The target is TBC1 domain family member 23 (TBC1D23) from Gallus gallus: QLPADLRAKVWKIALNVVGKGDSLASWDGCLDLPEQSIIHKDCQELIDRLSVPEDEKSVLLLDIESVITFYCKSRNVKYSSCLGWIHLLRPLVHLRLPRSDLYNCFYAIMNKYIPRDCFLKGRPFHLFRLLLQYHEPELCSFLDTKKMTPDSYALNWLGSLFSYYCSTEVTQAIWDGYLQQA

The starting antibody Fv, numbered sequentially along each of its heavy (HC) and light (LC) chains, is: VH: EVQLVQSGAEVKKPGESLKISCKGSGYSFTNYWIGWVRQMPGKGLEWMGMIYPDEETEQYSPSFQGQVTISADKSITTAYLQWSSLKASDTAMYYCARLDYNTYGWFDPWGQGTLVTVSS VL: DIVMTQTPLSSPVTLGQPASISCRSSQSLVHQEGNTYLSWLQQRPGQPPRLLIYKISNRFSGVPDRFSGSGAGTDFTLKISRVEAEDVGVYYCMQATHIPLTFGGGTKVEIK

The two are predicted to dock like this:
């Protein structure tokens, strides 16, 4: 939907981060969390899937690991692979954002769009499946044949802002529309 | 016109609490940091901290961390600086200022200042 | 914390003559993105500070062209080409490349 070179600007405006500056300017640069090896491993796996020159991978790895590490330190949150943060970062990394913008966009998405405790019970996921069945019956049928329950795919989708089961291109197209509606 | 208007001068005793305000108008309040700057009598400027009102994200100078609370109410486009227990050494002029990172790292505009006097 | 050292502390100047104020930072103010977030502020007697110069050398809107900024890295200068009576006050450099944001100690410009 958006031209790729314009997407970064549009998303920064939609997330209201243009005027935020470099949030990492207060960080001591230390990658020293108890769970740091897990963060590093997950970041490495993301980088390994990217089609970027090898000399750019090491800088990008440091940027992504720094973003996650600083977020955990500033918010006093323990990192876990199952939180789906890598999936949130993937569409942003493809924008080729500077580290400061990457962090600010990630923070804004976490703050504005990622539910904290919603949908942990079955009732909201049942309603979600009914709406999906009404609007996308072929997709709903496909998920049923794969024995995926609504609480499994809806939680992963909502926790990752629809990134978990989609390619980067599809996710960016979804985010192009979704973020502008705020 | 873009303006920051601060609350009036305060005279307080040690141990009292205080909350001073800074109301922004003429711009989109949530798109910019609001910073607080202290100027002790006859002294220079000291950055105390700032808040990004859209997210309510706060950053503090290490010298002021735990000494003051910075907050904002975006529904009335107002930022606050608050002490739970004032000291005589808090006697100073306090400015709020908007920080614009769109052009990276400048304060404009500044509020008119709030003089806080703390004496027994 | 980045220490910003200004010299001189006081600059008495004859009307119409130039003034030059130096600011030195304890570390480079060049951001990873390449910009240098060094600003100059003016505080006239009894008034709040106001922005004069941002990113080393850019004059803010409404600032007379007799004010100019220069420098790089850790060493910066504000010049007033011809001091006028309204230029009396205290001038501060400020950096926003690093957090905490820090100010120089100030330079008082006065007419002798």
């Amino acid at each position: 939907q958006l031209p790729a070179d314009l997407r970064a600007k549009v998303w920064k405006i939609a997330l209201n981060v243009v005027g935020k500056g470099d949030s990492l300017a207060s960080w001591d640069g230390c990658l020293d969390l108890p769970e740091q090896s897990i963060i590093h491993k997950d970041c490495q796996e993301l980088i390994d899937r990217l089609s970027v020159p090898e000399d750019e991978k090491s800088v990008l790895l440091l940027d992504i690991e720094s973003v996650i590490t600083f977020y955990c330190k500033s918010r006093n949150v323990k990192y876990s692979s199952c939180l789906g943060w890598i999936h949130l970062l993937r569409p942003l990394v493809h924008l080729r954002l500077p580290r400061s913008d990457l962090y600010n966009c990630f923070y804004a998405i976490m703050n504005k769009y990622i539910p904290r405790d919603c949908f942990l019970k079955g009732r909201p996921f049942h309603l979600f499946r009914l709406l999906l069945q009404y609007h996308e019956p072929e997709l709903c049928s496909f998920l049923d044949t794969k024995k995926m329950t609504p609480d499994s795919y809806a939680l992963n989708w909502l926790g990752s802002l629809f990134s978990y089961y989609c390619s980067t291109e599809v996710t960016q197209a979804i985010w192009d529309g979704y973020l502008q509606q705020a | 016109e873009v303006q920051l208007v601060q609350s009036g001068a305060e005279v307080k005793k040690p141990g009292e609490s205080l909350k001073i305000s800074c109301k922004g108008s003429g711009y989109s309040f949530t798109n910019y940091w609001i910073g607080w700057v202290r100027q002790m009598p006859g002294k220079g400027l000291e950055w105390m901290g700032m808040i990004y009102p859209d997210e309510e994200t706060e950053q503090y100078s290490p010298s002021f961390q735990g000494q003051v609370t910075i907050s904002a109410d975006k529904s009335i486009t107002t930022a606050y600086l608050q002490w739970s227990s004032l000291k005589a050494s808090d006697t100073a002029m306090y400015y709020c200022a908007r920080l614009d990172y769109n052009t990276y790292g400048w304060f404009d505009p500044w509020g008119q200042g709030t003089l806080v006097t703390v004496s027994s | 914390d980045i220490v910003m050292t200004q010299t001189p502390l006081s600059s008495p100047v004859t009307l119409g003559q130039p003034a030059s104020i130096s600011c030195r930072s304890s570390q480079s103010l060049v951001h990873q993105e390449g910009n240098t977030y060094l600003s100059w502020l003016q505080q006239r007697p009894g008034q709040p500070p106001r922005l004069l110069i941002y990113k080393i050398s850019n004059r803010f809107s409404g600032v007379p062209d007799r004010f100019s900024g220069s420098g790089a890295g850790t060493d910066f200068t504000l010049k007033i080409s011809r001091v006028e009576a309204e230029d009396v006050g205290v001038y501060y450099c400020m950096q926003a490349t690093h957090i905490p944001l820090t100010f120089g100690g100030g330079t008082k410009v006065e007419i002798k």

All structures and binding outcomes below are computed predictions, not measurements.

## Mutant 1: CDR-L1

LC His31 to Gln with LC Glu33 to Asp is predicted to perform far worse than the starting design, which remains the incumbent. LC His31 normally rests against target Asp22 and hydrogen-bonds to it, while LC Glu33 has no steady partner. The mutant cannot be placed reliably on the target. Losing the histidine ring is a plausible cause, although neither mutation is isolated.

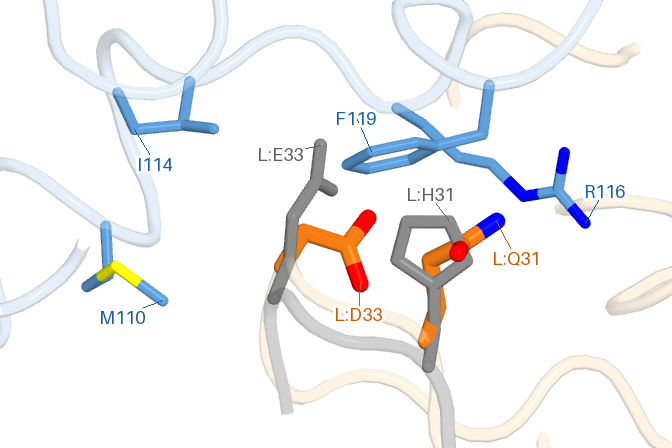
LC His31 to Gln and Glu33 to Asp, with old side chains gray, new ones orange, and target Met110, Ile114, Arg116 and Phe119 blue. In every panel, a dashed line is a polar contact in that particular model; the discussion ignores those that don't recur across predictions.

## Mutant 2: CDR-H1 and CDR-L1

With HC Trp33 to Met and LC Glu33 to Asp, binding is expected to fall sharply. HC Trp33 lies against target Lys20 and hydrogen-bonds to its backbone. Methionine offers neither the flat ring nor the donor, which may explain why no dependable pose emerges, though the LC mutation could contribute.

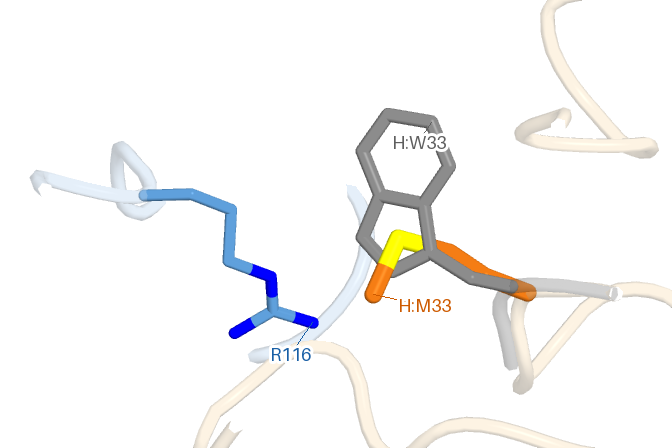
HC Trp33 to Met, with target Arg116.

## Mutant 3: CDR-H2 and CDR-L3

With HC Glu55 to Tyr and LC Ile99 to Tyr, the modelled association is far weaker. In the incumbent, HC Glu55 forms a salt bridge with target Lys20 and also touches Tyr107 and Asn111, while LC Ile99 meets target Ala25 and Ser26. The mutant has no convincing placement, perhaps owing to the lost charge or the added bulk.

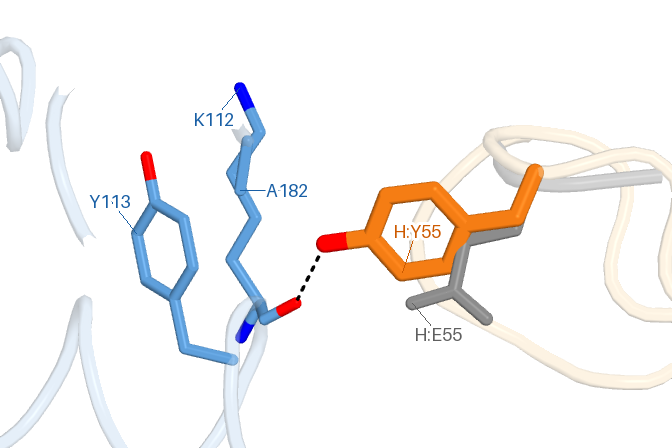
HC Glu55 to Tyr, with target Lys112, Tyr113 and Ala182.

## Mutant 4: CDR-H2 and CDR-L3

The mutant combining HC Glu55 to Asp, HC Thr57 to Val and LC Ile99 to Phe is predicted to gain affinity, and becomes the incumbent. The shorter HC Asp55 keeps the salt bridge to target Lys20 and the contact with Tyr107, but no longer reaches Asn111. HC Val57 replaces a hydrogen bond to target Tyr107 with nonpolar packing, and LC Phe99 covers target Ala25 and Ser26 as isoleucine did. Retaining the charge while adding hydrophobic surface may underlie the gain, but no single mutation can be credited.

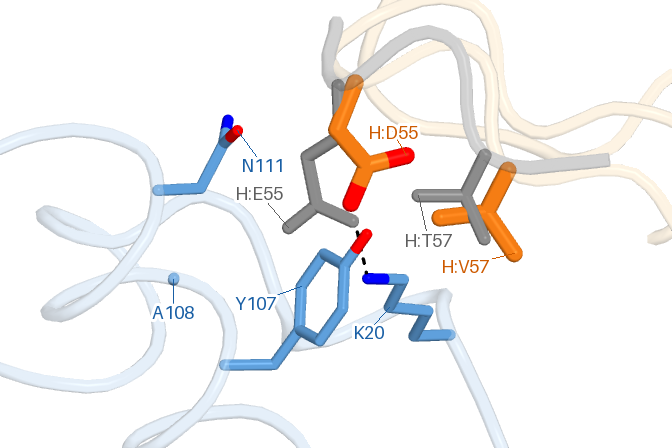
HC Glu55 to Asp and Thr57 to Val, with target Lys20, Tyr107, Ala108 and Asn111.

## Mutant 5: CDR-H1 and CDR-H3

For HC Asn31 to Tyr with HC Tyr101 to Thr, the prediction is, in short, much worse. HC Asn31 hydrogen-bonds to target Asn16, and HC Tyr101 lies across target Lys20 and Gly21. No trustworthy pose remains after mutation, possibly because tyrosine crowds the first site or threonine is too small to cover the second.

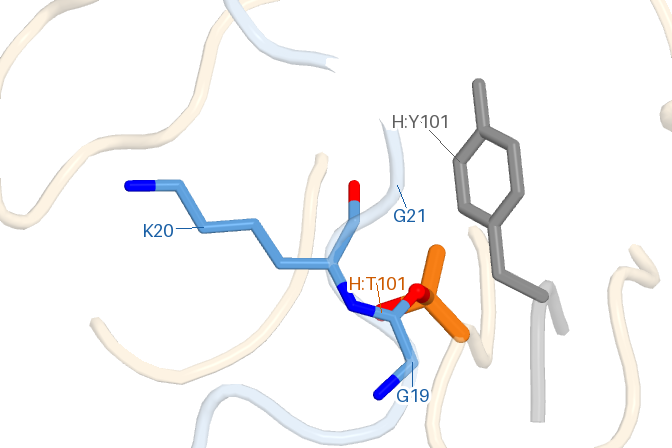
HC Tyr101 to Thr, with target Gly19, Lys20 and Gly21.

## Mutant 6: CDR-H2

The HC Tyr52 to His form is computed to perform far worse than the incumbent. The tyrosine hydrogen-bonds to the backbone of target Asn16 and leans on Lys20, whereas histidine leaves the binding mode unresolved. Aromatic character alone appears insufficient, so the reach of the phenol and its hydroxyl probably matter.

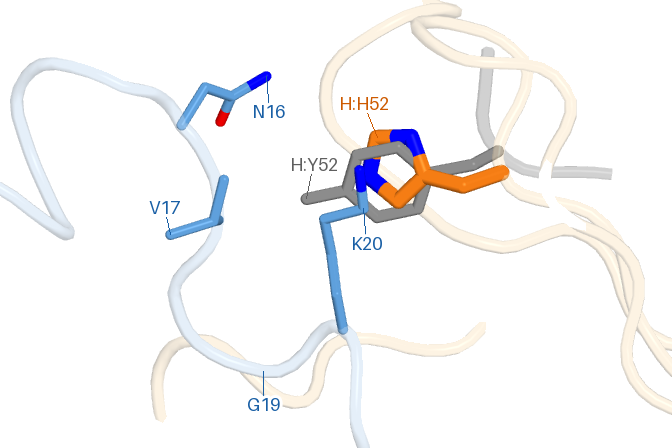
HC Tyr52 to His, with target Asn16, Val17, Gly19 and Lys20.

## Mutant 7: CDR-H2 and CDR-L1

Once HC Asp55 to Glu, HC Val57 to Thr and LC Glu33 to Tyr are introduced, binding is expected to decrease greatly. The incumbent's HC Asp55 pairs with target Lys20, and both HC residues touch target Tyr107, but the mutant has no reliable pose. Because the HC mutations restore residues tolerated in the starting design, suspicion falls on the LC tyrosine. However, the glutamate it replaces has no steady contact that would explain the loss.

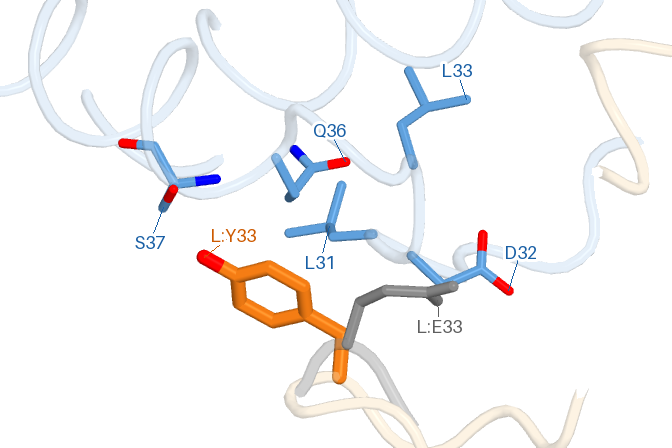
LC Glu33 to Tyr, with target Leu31, Asp32, Leu33, Gln36 and Ser37.

## Mutant 8: CDR-L3

With LC Thr97 to Glu, predicted binding is far weaker than in the incumbent. The threonine makes no consistent target contact, yet the mutant cannot be positioned with confidence. The contacts do not explain this, although a new charge might disturb the loop.

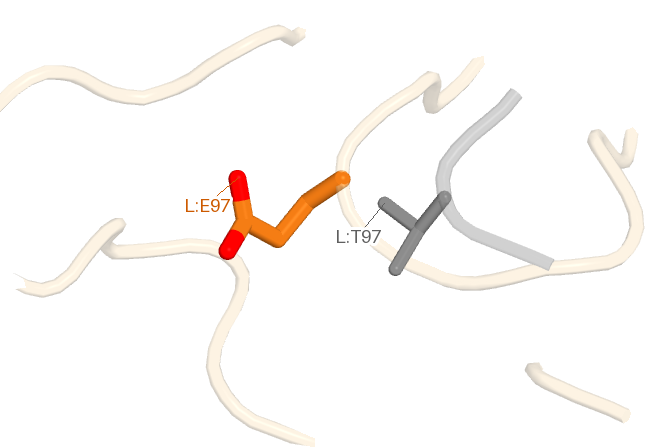
LC Thr97 to Glu, with no target residue near enough to be drawn.

## Mutant 9: CDR-H1 and CDR-H3

HC Asn31 to Ser with HC Asn102 to Gly is predicted to raise affinity, and both are carried forward. HC Ser31 preserves the hydrogen bond to target Asn16. At HC position 102, packing against target Val18 gives way to a backbone-to-backbone hydrogen bond with Gly19. Glycine's small size and flexibility may let the two loops approach, although its effect cannot be separated from the serine's.

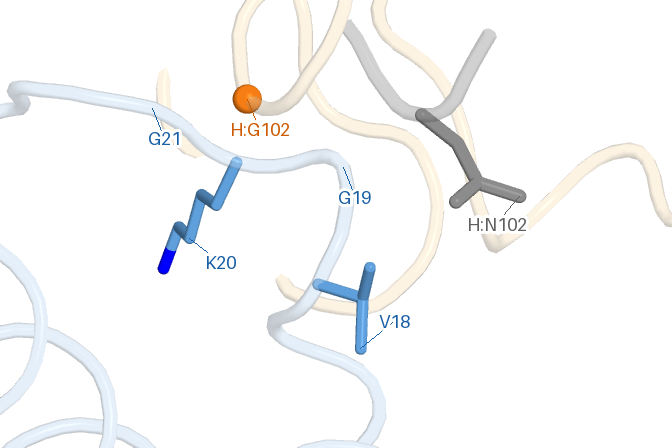
HC Asn102 to Gly, with target Val18, Gly19, Lys20 and Gly21.

## Mutant 10: CDR-H1

The computed verdict on HC Trp33 to Glu is far worse. Glutamate can neither reproduce the indole's packing against target Lys20 nor donate a hydrogen bond to its backbone, and no credible pose results. Together with the earlier methionine mutant, this suggests that the site needs the ring and its donor more than an opposite charge.

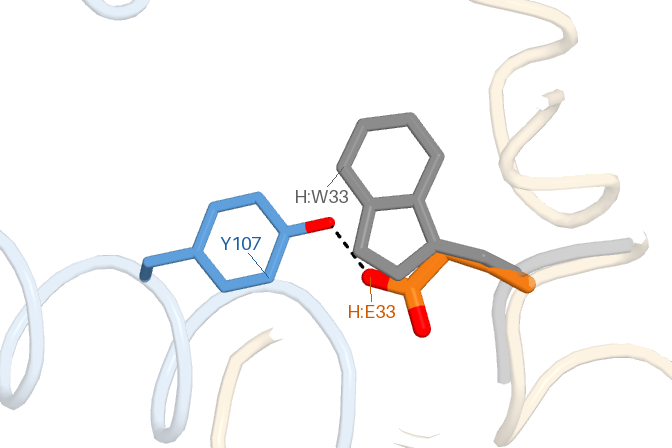
HC Trp33 to Glu, with target Tyr107.

## Mutant 11: CDR-L1

The LC Gln32 to His form is predicted to perform about on a par with the incumbent, and is not retained. Glutamine has no steady partner, and histidine only grazes target Asp22 and Arg99. Contacts appear between HC Asp54 and target Asn16, and between LC Glu33 and target Pro98 and Ser100, without evident benefit.

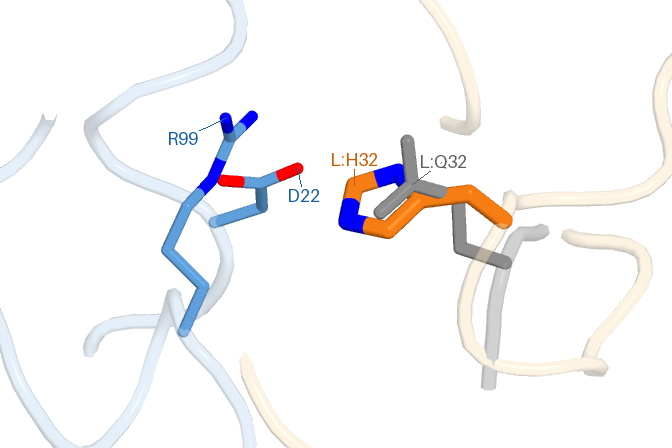
LC Gln32 to His, with target Asp22 and Arg99.

## Mutant 12: CDR-L1

With LC Gln32 to Arg, binding is expected to increase slightly, making this mutant the incumbent. Unlike glutamine, the long cationic side chain forms a salt bridge with target Asp63 and lies against Arg99, whose like charge may limit the gain. LC Glu33 also now touches target Pro98 and hydrogen-bonds to the backbone and side chain of Ser100. Similar contacts accompany the neutral histidine mutant, so the salt bridge is the likelier source of improvement.

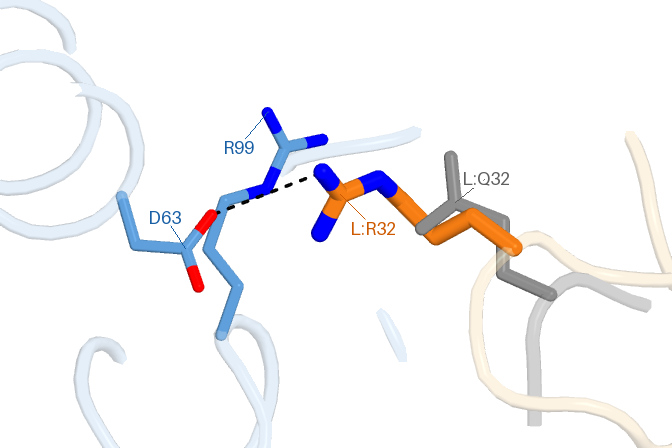
LC Gln32 to Arg, with target Asp63 and Arg99.

## Mutant 13: CDR-H1, CDR-H2 and CDR-L1

With HC Thr30 to Ala, HC Gln59 to Leu and LC Glu33 to Leu, modelled binding is weaker than in the incumbent. HC Ala30 keeps its backbone hydrogen bond to target Asn16, but HC Leu59 merely brushes target Ser26, to which glutamine was hydrogen-bonded. LC Leu33 still touches target Pro98 but loses the bonds to Ser100.

Elsewhere, LC Arg32 disengages from target Asp63 and Arg99, and HC Asp54 loses its hydrogen bond to target Asn16. These largely polar losses apparently outweigh new contacts from HC Trp33 to target Gly19 and from HC Tyr101 to target Asp22.

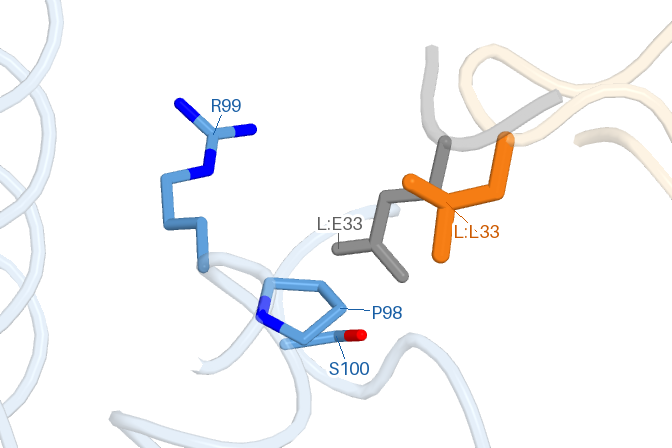
LC Glu33 to Leu, with target Pro98, Arg99 and Ser100.

## Mutant 14: CDR-H1, CDR-H2 and CDR-L1

The mutant carrying HC Trp33 to Thr, HC Gln59 to Ser and LC Glu33 to Asn is predicted to lose much of its affinity. The original residues engage target Lys20, Ser26, and Pro98 and Ser100, respectively. All the replacements are smaller, and no reliable complex emerges. Earlier results suggest that losing the tryptophan could suffice.

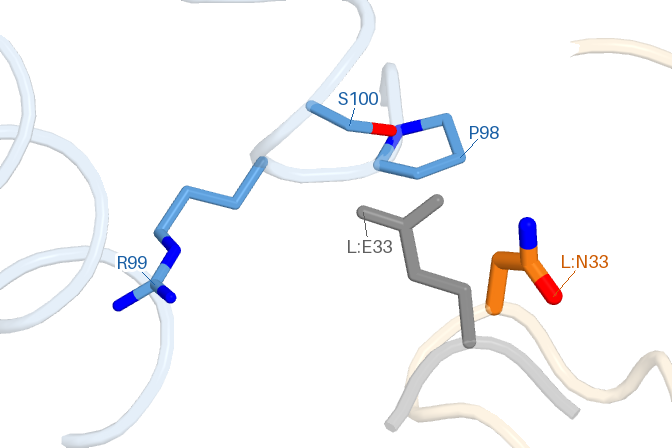
LC Glu33 to Asn, with target Pro98, Arg99 and Ser100.

## What the predictions favor

The best design is mutant 12, which is predicted to bind far better than the start, with a confidently modelled interface. It carries HC Ser31, Asp55, Val57 and Gly102 with LC Arg32 and Phe99: VH: EVQLVQSGAEVKKPGESLKISCKGSGYSFTSYWIGWVRQMPGKGLEWMGMIYPDDEVEQYSPSFQGQVTISADKSITTAYLQWSSLKASDTAMYYCARLDYGTYGWFDPWGQGTLVTVSS VL: DIVMTQTPLSSPVTLGQPASISCRSSQSLVHREGNTYLSWLQQRPGQPPRLLIYKISNRFSGVPDRFSGSGAGTDFTLKISRVEAEDVGVYYCMQATHFPLTFGGGTKVEIK

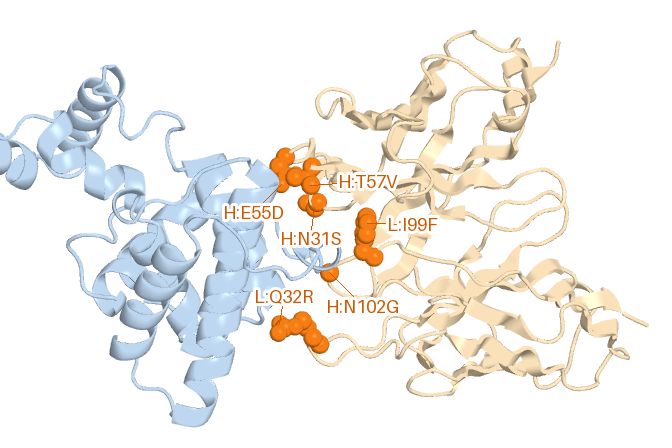
The final complex, with the target pale blue, the binder pale orange and side chains that differ from the start as orange spheres.

The predictions favor a binder that grips the target loop from Asn16 to Asp22. Target Lys20 is central, met by aromatic HC Trp33, Tyr52 and Tyr101 and an acid at HC position 55. Small polar HC Ser31 and acidic HC Asp54 engage target Asn16, the latter also pairing with target Lys112, while HC Gly102 bonds to the loop's backbone and LC His31 holds target Asp22.

Around this core, the favored design places hydrophobic HC Val57 against target Tyr107 and LC Phe99 against target Ala25 and Ser26. It offers LC Arg32 to target Asp63 and keeps hydrogen-bonding side chains at HC position 59 and LC position 33. The clearest things to avoid are replacing HC Trp33 or Tyr52 and placing glutamate at LC position 97. Combined mutants also argue, less firmly, against shrinking HC Tyr101 or exchanging polar contacts for leucine or bulky tyrosine.